User: A phenylalanine flanked by two arginines marks this site on a radical SAM protein from a Euryarchaeota archaeon.

The target sequence is MKVVILDGYVDEPSNFGVPPYISPYPRYVAGAVRDAGHEWEYVTIDRVRAGHPVAGDLLVLISGPIVPGKYLRSLPISEKEIVHHASAFTGPRVFGGPLARFRYYDDSLIQPFDWVALRDLDAAVYDHLMTGEWTHRDKTMEEWDRWALLGADVVRDRTRFLPDAAD

The starting nanobody is QVQLQESGGGSVQAGGSLRLSCVASGSTDNIINMDWYRQAPGKQRELVAGINDEGFTLYGDFVKGRFTISRDNAKNTVYLQMDSLKPEDTAVYYCAALVGETGKKGKIYWGHGTQVTVSS

How does it sit?

Advisor: Every structure and outcome here comes from computer prediction, not measurement. Numbering runs sequentially along each chain, without an antibody scheme. The nanobody's CDR1, CDR2 and framework meet the target stretch from Arg101 to Tyr104, while CDR3 reaches target Leu118 and His136. Each candidate carries edits to the template, meaning the best nanobody so far.

User: Gly100 in CDR3 grazes target Leu118 and His136. Does G100V leave the target bound more firmly?

Advisor: No, far less firmly, by prediction. No reliable pose emerges, perhaps because branched valine crowds a tight spot.

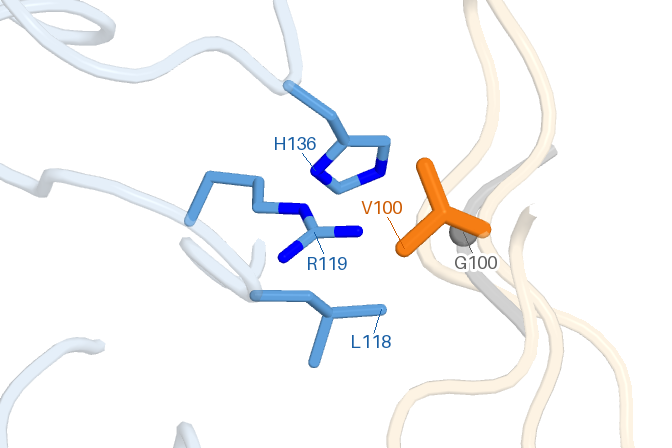
G100V near target Leu118, Arg119 and His136, with the old side chain gray, the new one orange and target residues blue. The close-ups each come from a single predicted structure, whose polar contacts are dashed; a bond that most other predictions lack is treated as absent in the text.

User: Take N52S, F56M and G100A. In CDR2, Asn52 rests against target Phe102 and Phe56 skims it, while Gly100 still grazes target Leu118 and His136. Gain or loss?

Advisor: A predicted gain, and this becomes the template. Ser52 only brushes Phe102, but Met56 packs against it and target Ile66. Ala100 settles against Leu118 and His136, while binder Ile108 leaves target Arg103. Flexible methionine and a small methyl group may fill gaps, though no single edit can be credited.

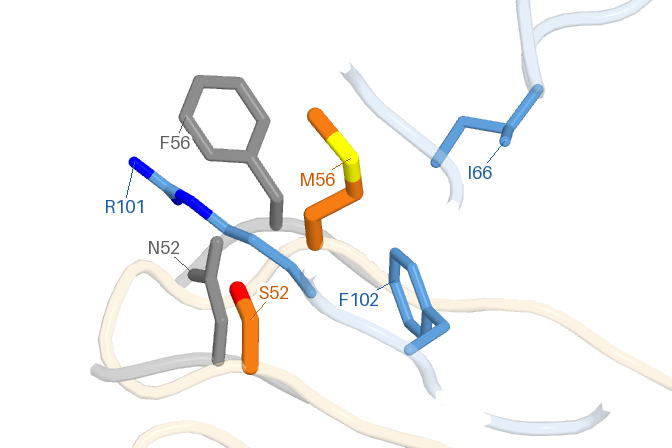
F56M and N52S beside target Ile66, Arg101 and Phe102.

User: Thr57 in CDR2 skims target Phe102. In CDR3, Leu98 leans on target Leu118 and Ile108 has no steady partner. With T57D, L98G and I108F, would binding suffer?

Advisor: Yes, predicted binding suffers greatly, with no dependable pose. Glycine may leave a hole where leucine packs, but the three edits cannot be separated.

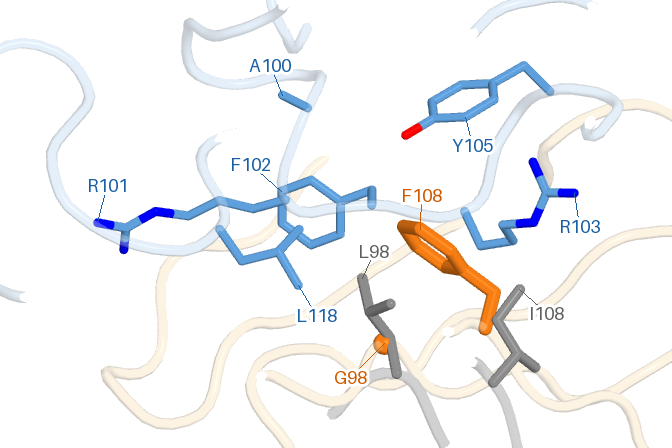
I108F and L98G near target Arg101, Phe102, Arg103 and Leu118.

User: Lys107 in CDR3 makes no lasting target contact. Does K107T give a firmer hold?

Advisor: Yes, the modelled hold is firmer, and the template takes the edit. Thr107 has no steady partner either, so contacts don't explain the gain.

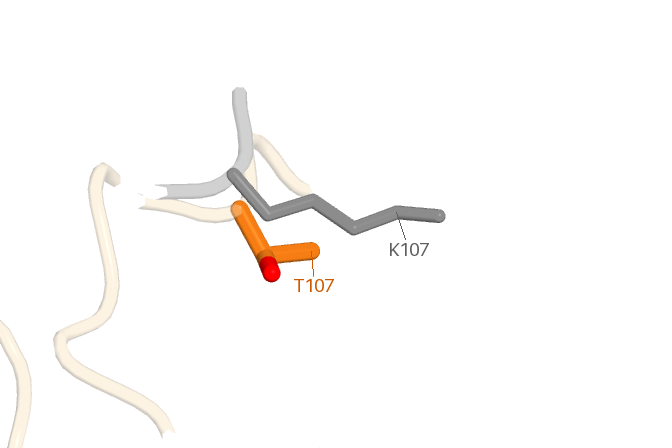
K107T, with no target residue close enough to draw.

User: Glu54 in CDR2 forms a salt bridge with target Arg101. Is E54D a gain or a loss?

Advisor: Neither, as computed, so Glu54 stays. Aspartate keeps the bridge, and binder Leu98 also meets Arg101. Either acid seems able to reach the flexible arginine.

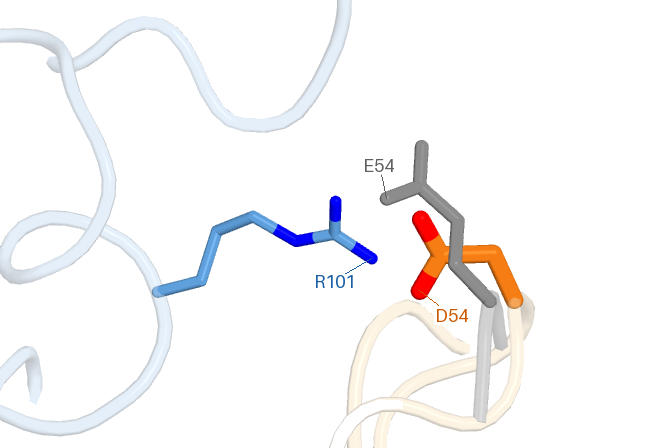
E54D beside target Arg101.

User: Ala100 nestles against target Leu118 and His136. Would A100N hurt binding?

Advisor: Yes, the expected loss is large. Asn100 only grazes target Arg119 and His136. CDR3 rearranges its hydrogen bonds, and its Lys105 loses those to the backbone of target Ile110 and Phe113. A larger, polar side chain probably displaces the loop.

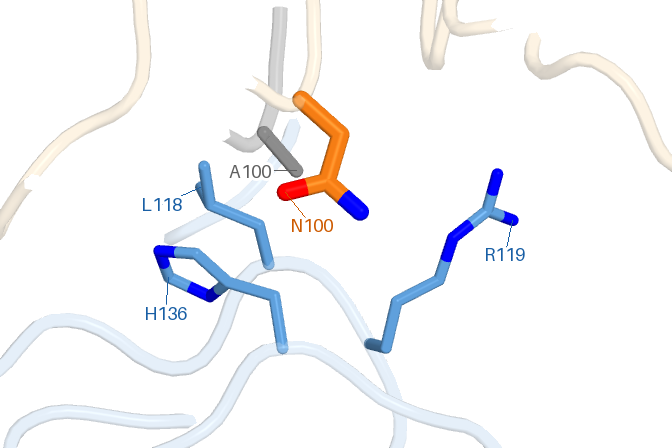
A100N near target Leu118, Arg119 and His136.

User: In this template, Leu98 touches target Arg103 and Leu118, Ala100 touches Leu118 and His136, and Ile108 touches Arg103. Do L98Y, A100V and I108L tighten binding?

Advisor: No, they are predicted to loosen it. Tyr98 and Leu108 pack against Arg103, and Val100 against His136, but neither 98 nor 100 keeps Leu118. Despite new polar contacts elsewhere, binder Lys105 again loses both bonds to the target backbone. Added bulk may shift CDR3, although valine at 100 does permit a pose in this combination.

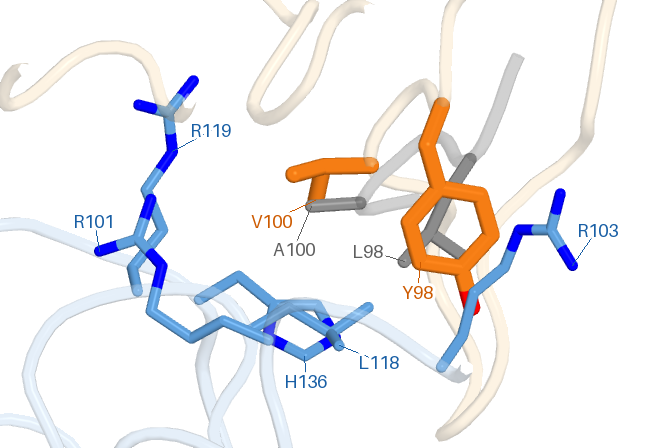
L98Y and A100V near target Arg103, Leu118 and His136.

User: Lys105 bonds to the backbone of target Ile110 and Phe113 and lies along Asp114, Trp115 and Val116. Leu98 and Ala100 both meet target Leu118. Are L98T, A100H and K105L a gain or a loss?

Advisor: A large predicted loss, without a trustworthy pose. Leucine cannot make lysine's side-chain hydrogen bonds and histidine may crowd position 100, but neither cause is isolated.

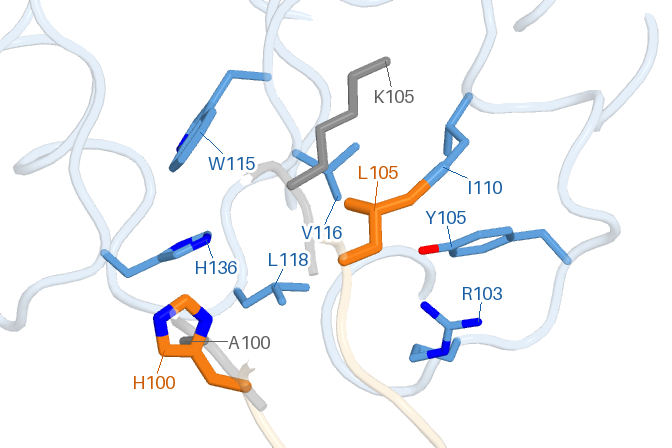
K105L and A100H near target Ile110, Trp115, Val116, Leu118 and His136.

User: Gly103 in CDR3 lightly touches target Trp115. Would binding suffer with G103I?

Advisor: Yes, severely in the prediction, which finds no convincing pose. The loop may need glycine's small size or its freedom to adopt unusual backbone angles.

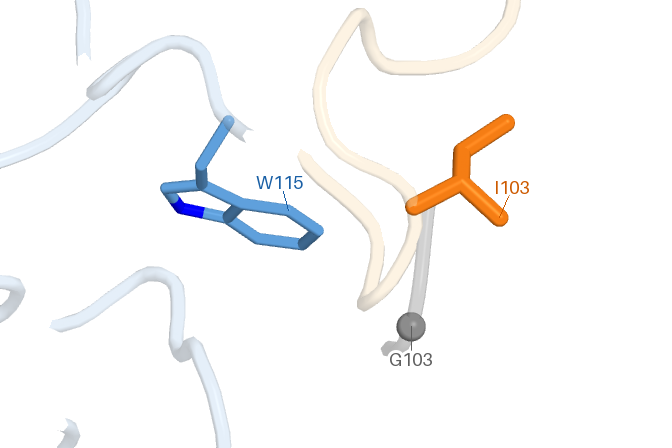
G103I laid onto the template's pose, beside target Trp115.

User: Leu58 in CDR2 lies against target Phe102 and Tyr104. Is the target held more firmly with L58V?

Advisor: No, about as firmly in the model, so Leu58 stays. Valine reaches both rings, suggesting that a shorter hydrophobic side chain suffices.

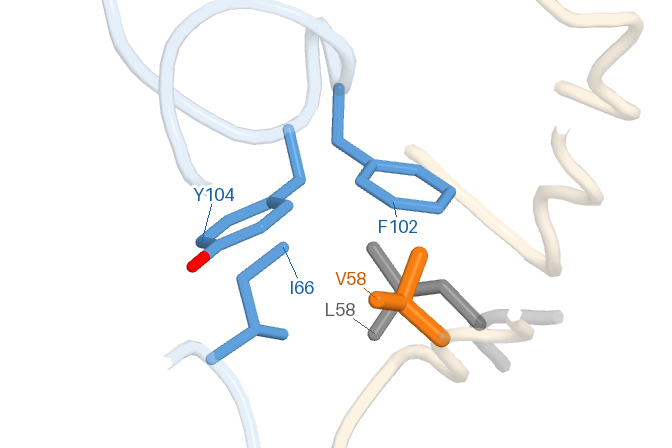
L58V beside target Ile66, Phe102 and Tyr104.

User: Consider L58I, L98F and E101L. Leu58 meets those same rings, Leu98 meets target Arg103 and Leu118, and Glu101 in CDR3 brushes target His136. Gain or loss?

Advisor: A heavy computed loss, with no reliable pose. A rigid ring may fit poorly at 98, though the other edits could contribute.

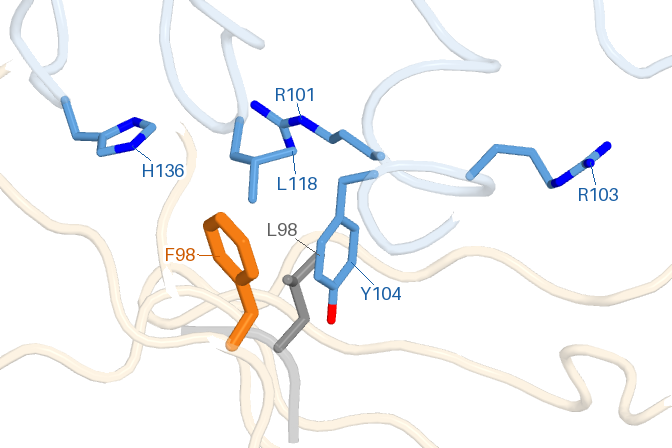
L98F near target Arg101, Arg103 and Leu118.

User: Would binding suffer with L98E alone, replacing the leucine that touches target Arg103 and Leu118?

Advisor: Yes, it is expected to weaken. Glu98 packs against Arg103 and bonds to its backbone, but gives up Leu118, as does binder Ile32. Binder Asp53 gains a salt bridge to target Arg101 while Glu54 loses one. Even beside arginines, this position seems to prefer nonpolar packing.

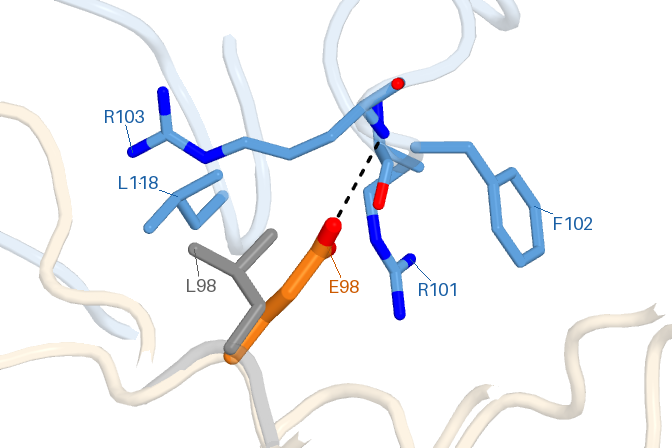
L98E among target Arg101, Phe102, Arg103 and Leu118.

User: Asn33 in CDR1 bonds to the backbone of target Arg101 and rests on Phe102. Does N33T make binding firmer?

Advisor: Yes, predicted binding is firmer, and this is the new template. Thr33 keeps both contacts and adds packing against Arg101. Binder Leu98 trades target Leu118 for Arg101, Met56 picks up target Ile66, and Lys105 adds a bond from its backbone to target Arg103. Threonine likely suits the spot by offering both a hydroxyl for bonding and a methyl for packing.

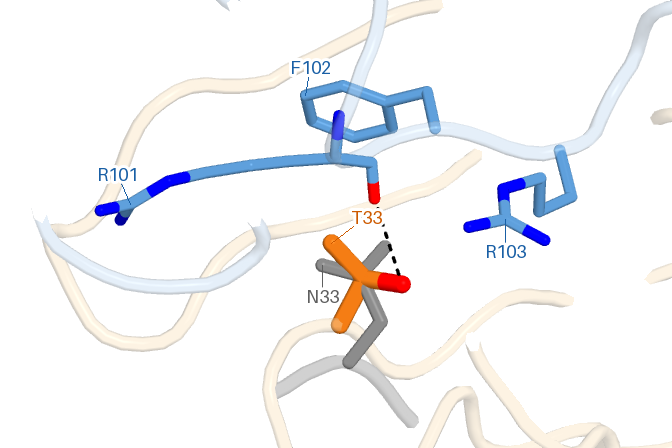
N33T beside target Arg101, Phe102 and Arg103.

User: Leu98 now packs against target Arg101 and Arg103. Is L98K a gain or a loss?

Advisor: A large loss, as modelled. Lys98 bonds to the Arg103 backbone and touches target Leu118, and binder Ile108 reaches target Tyr104. However, binder Thr33 loses its hold on Arg101, and framework Tyr37 loses its bond to the Arg103 backbone. A positive charge probably sits badly near two arginines, and the glutamate result suggests that either charge is unwelcome.

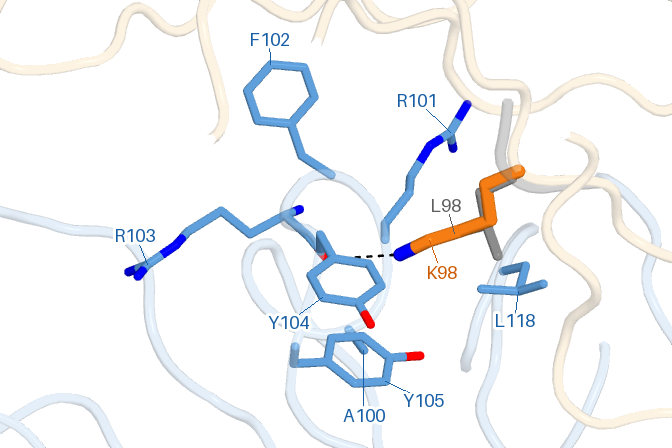
L98K among target Arg101, Arg103, Tyr104 and Leu118.

User: Ile32 in CDR1 packs against target Arg101, Leu118 and Arg119. Ile51 in CDR2 skims target Phe102, and Val99 in CDR3 skims Leu118. Would I32D, I51W and V99I hurt binding?

Advisor: Yes, predicted binding falls sharply and the pose becomes uncertain. Aspartate may forfeit the packing at 32, or tryptophan may disturb the fold; this candidate cannot distinguish them.

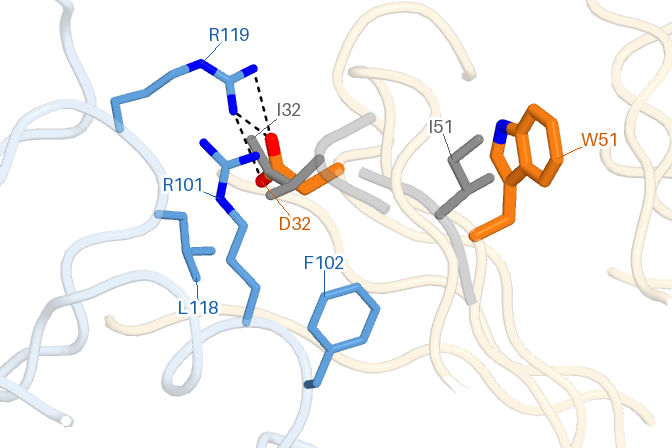
I32D and I51W near target Arg101, Phe102, Leu118 and Arg119.

User: The backbone of Asp29 in CDR1 bonds to target Arg119, Ile32 packs as before, and Gly103 grazes target Trp115. Do D29N, I32K and G103E strengthen the hold?

Advisor: No, the computed hold is far weaker, with no credible pose. Lysine near the target's arginines is one suspect. Losing Gly103 is another, given the G103I result.

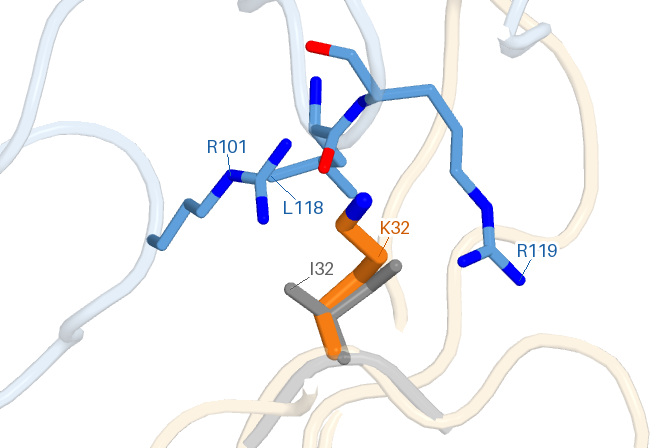
I32K laid onto the template's pose, near target Arg101, Leu118 and Arg119.

User: Ser52 now sits against target Phe102. Is S52F a gain or a loss?

Advisor: A predicted loss. Phe52 touches more, reaching target Ile66, Arg101 and Phe102, and binder Leu98 regains target Leu118. Yet binder Thr33 loses its bond and packing with Arg101, and Asp29 loses its bond to target Arg119. The ring may wedge CDR1 away.

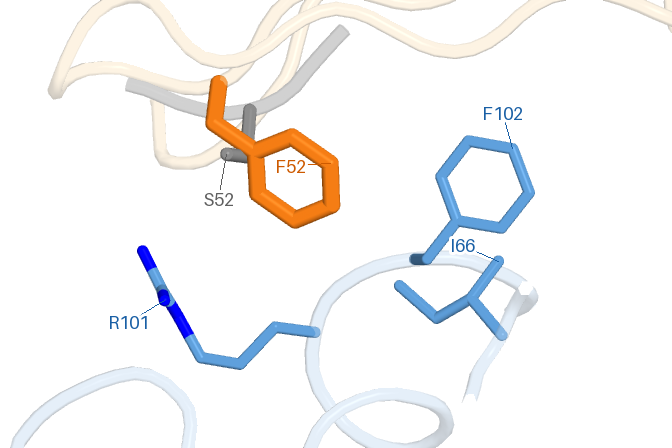
S52F beside target Ile66, Arg101 and Phe102.

User: Asp29 bonds to target Arg119, Asp35 in CDR1 brushes target Phe102, and Ala100 meets target Leu118 and His136. With D29Q, D35K and A100R, would binding suffer?

Advisor: Yes, greatly by prediction, and no dependable pose remains. Together they add positive charge facing an arginine-rich surface and bulk at position 100, either of which might be responsible.

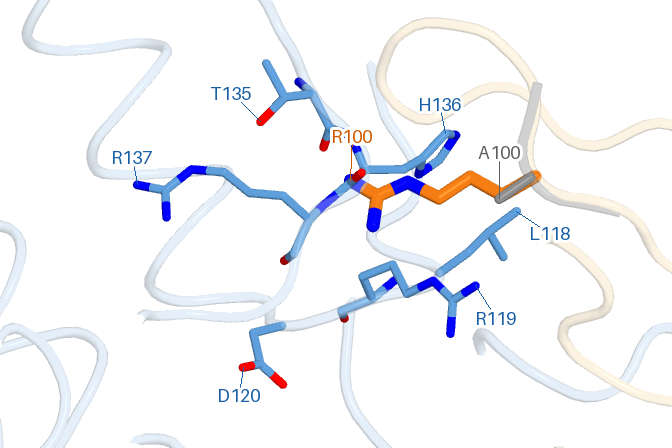
A100R laid onto the template's pose, near target Leu118, Arg119 and His136.

User: Which design comes out best, and what does this target want?

Advisor: The best carries N33T, N52S, F56M, G100A and K107T. It is predicted to bind far better than the start, with a confidently modelled interface.

Its sequence is QVQLQESGGGSVQAGGSLRLSCVASGSTDNIITMDWYRQAPGKQRELVAGISDEGMTLYGDFVKGRFTISRDNAKNTVYLQMDSLKPEDTAVYYCAALVAETGKKGTIYWGHGTQVTVSS

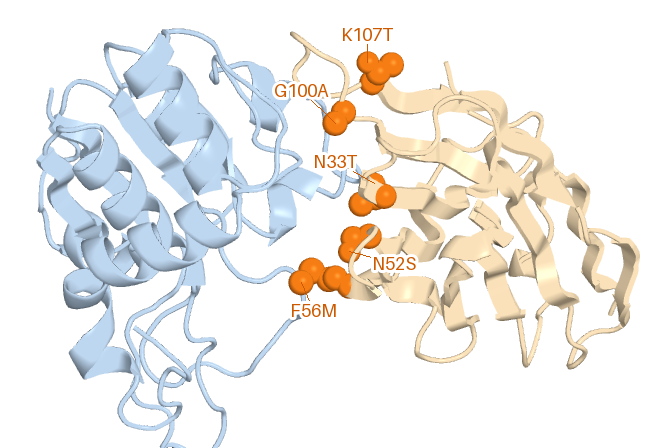
The final complex, with the target pale blue, the binder pale orange and side chains that differ from the start as orange spheres.

The predictions favor close packing around target Phe102, with threonine at binder position 33, a small residue at 52, and methionine at 56, the last two supported as part of a joint edit. Leucine or valine at 58 covers Phe102 and target Tyr104, which framework Leu47 also touches.

The target's arginines take both polar and nonpolar partners. Binder Asp53 bridges to Arg101 and Arg119, either acid serves at 54, and Tyr37 bonds to the Arg103 backbone. Binder Ile32 and Leu98 supply the nonpolar packing.

In CDR3, the predictions favor alanine at 100 against target Leu118 and His136, glycine at 103, and threonine at 107 for reasons unexplained. Lys105 keeps its bonds to the target backbone in the best design, though it is never edited alone. The modelled results argue against charge at 98, a large ring at 52, anything bigger than alanine at 100, and new contacts that cost the existing backbone hydrogen bonds.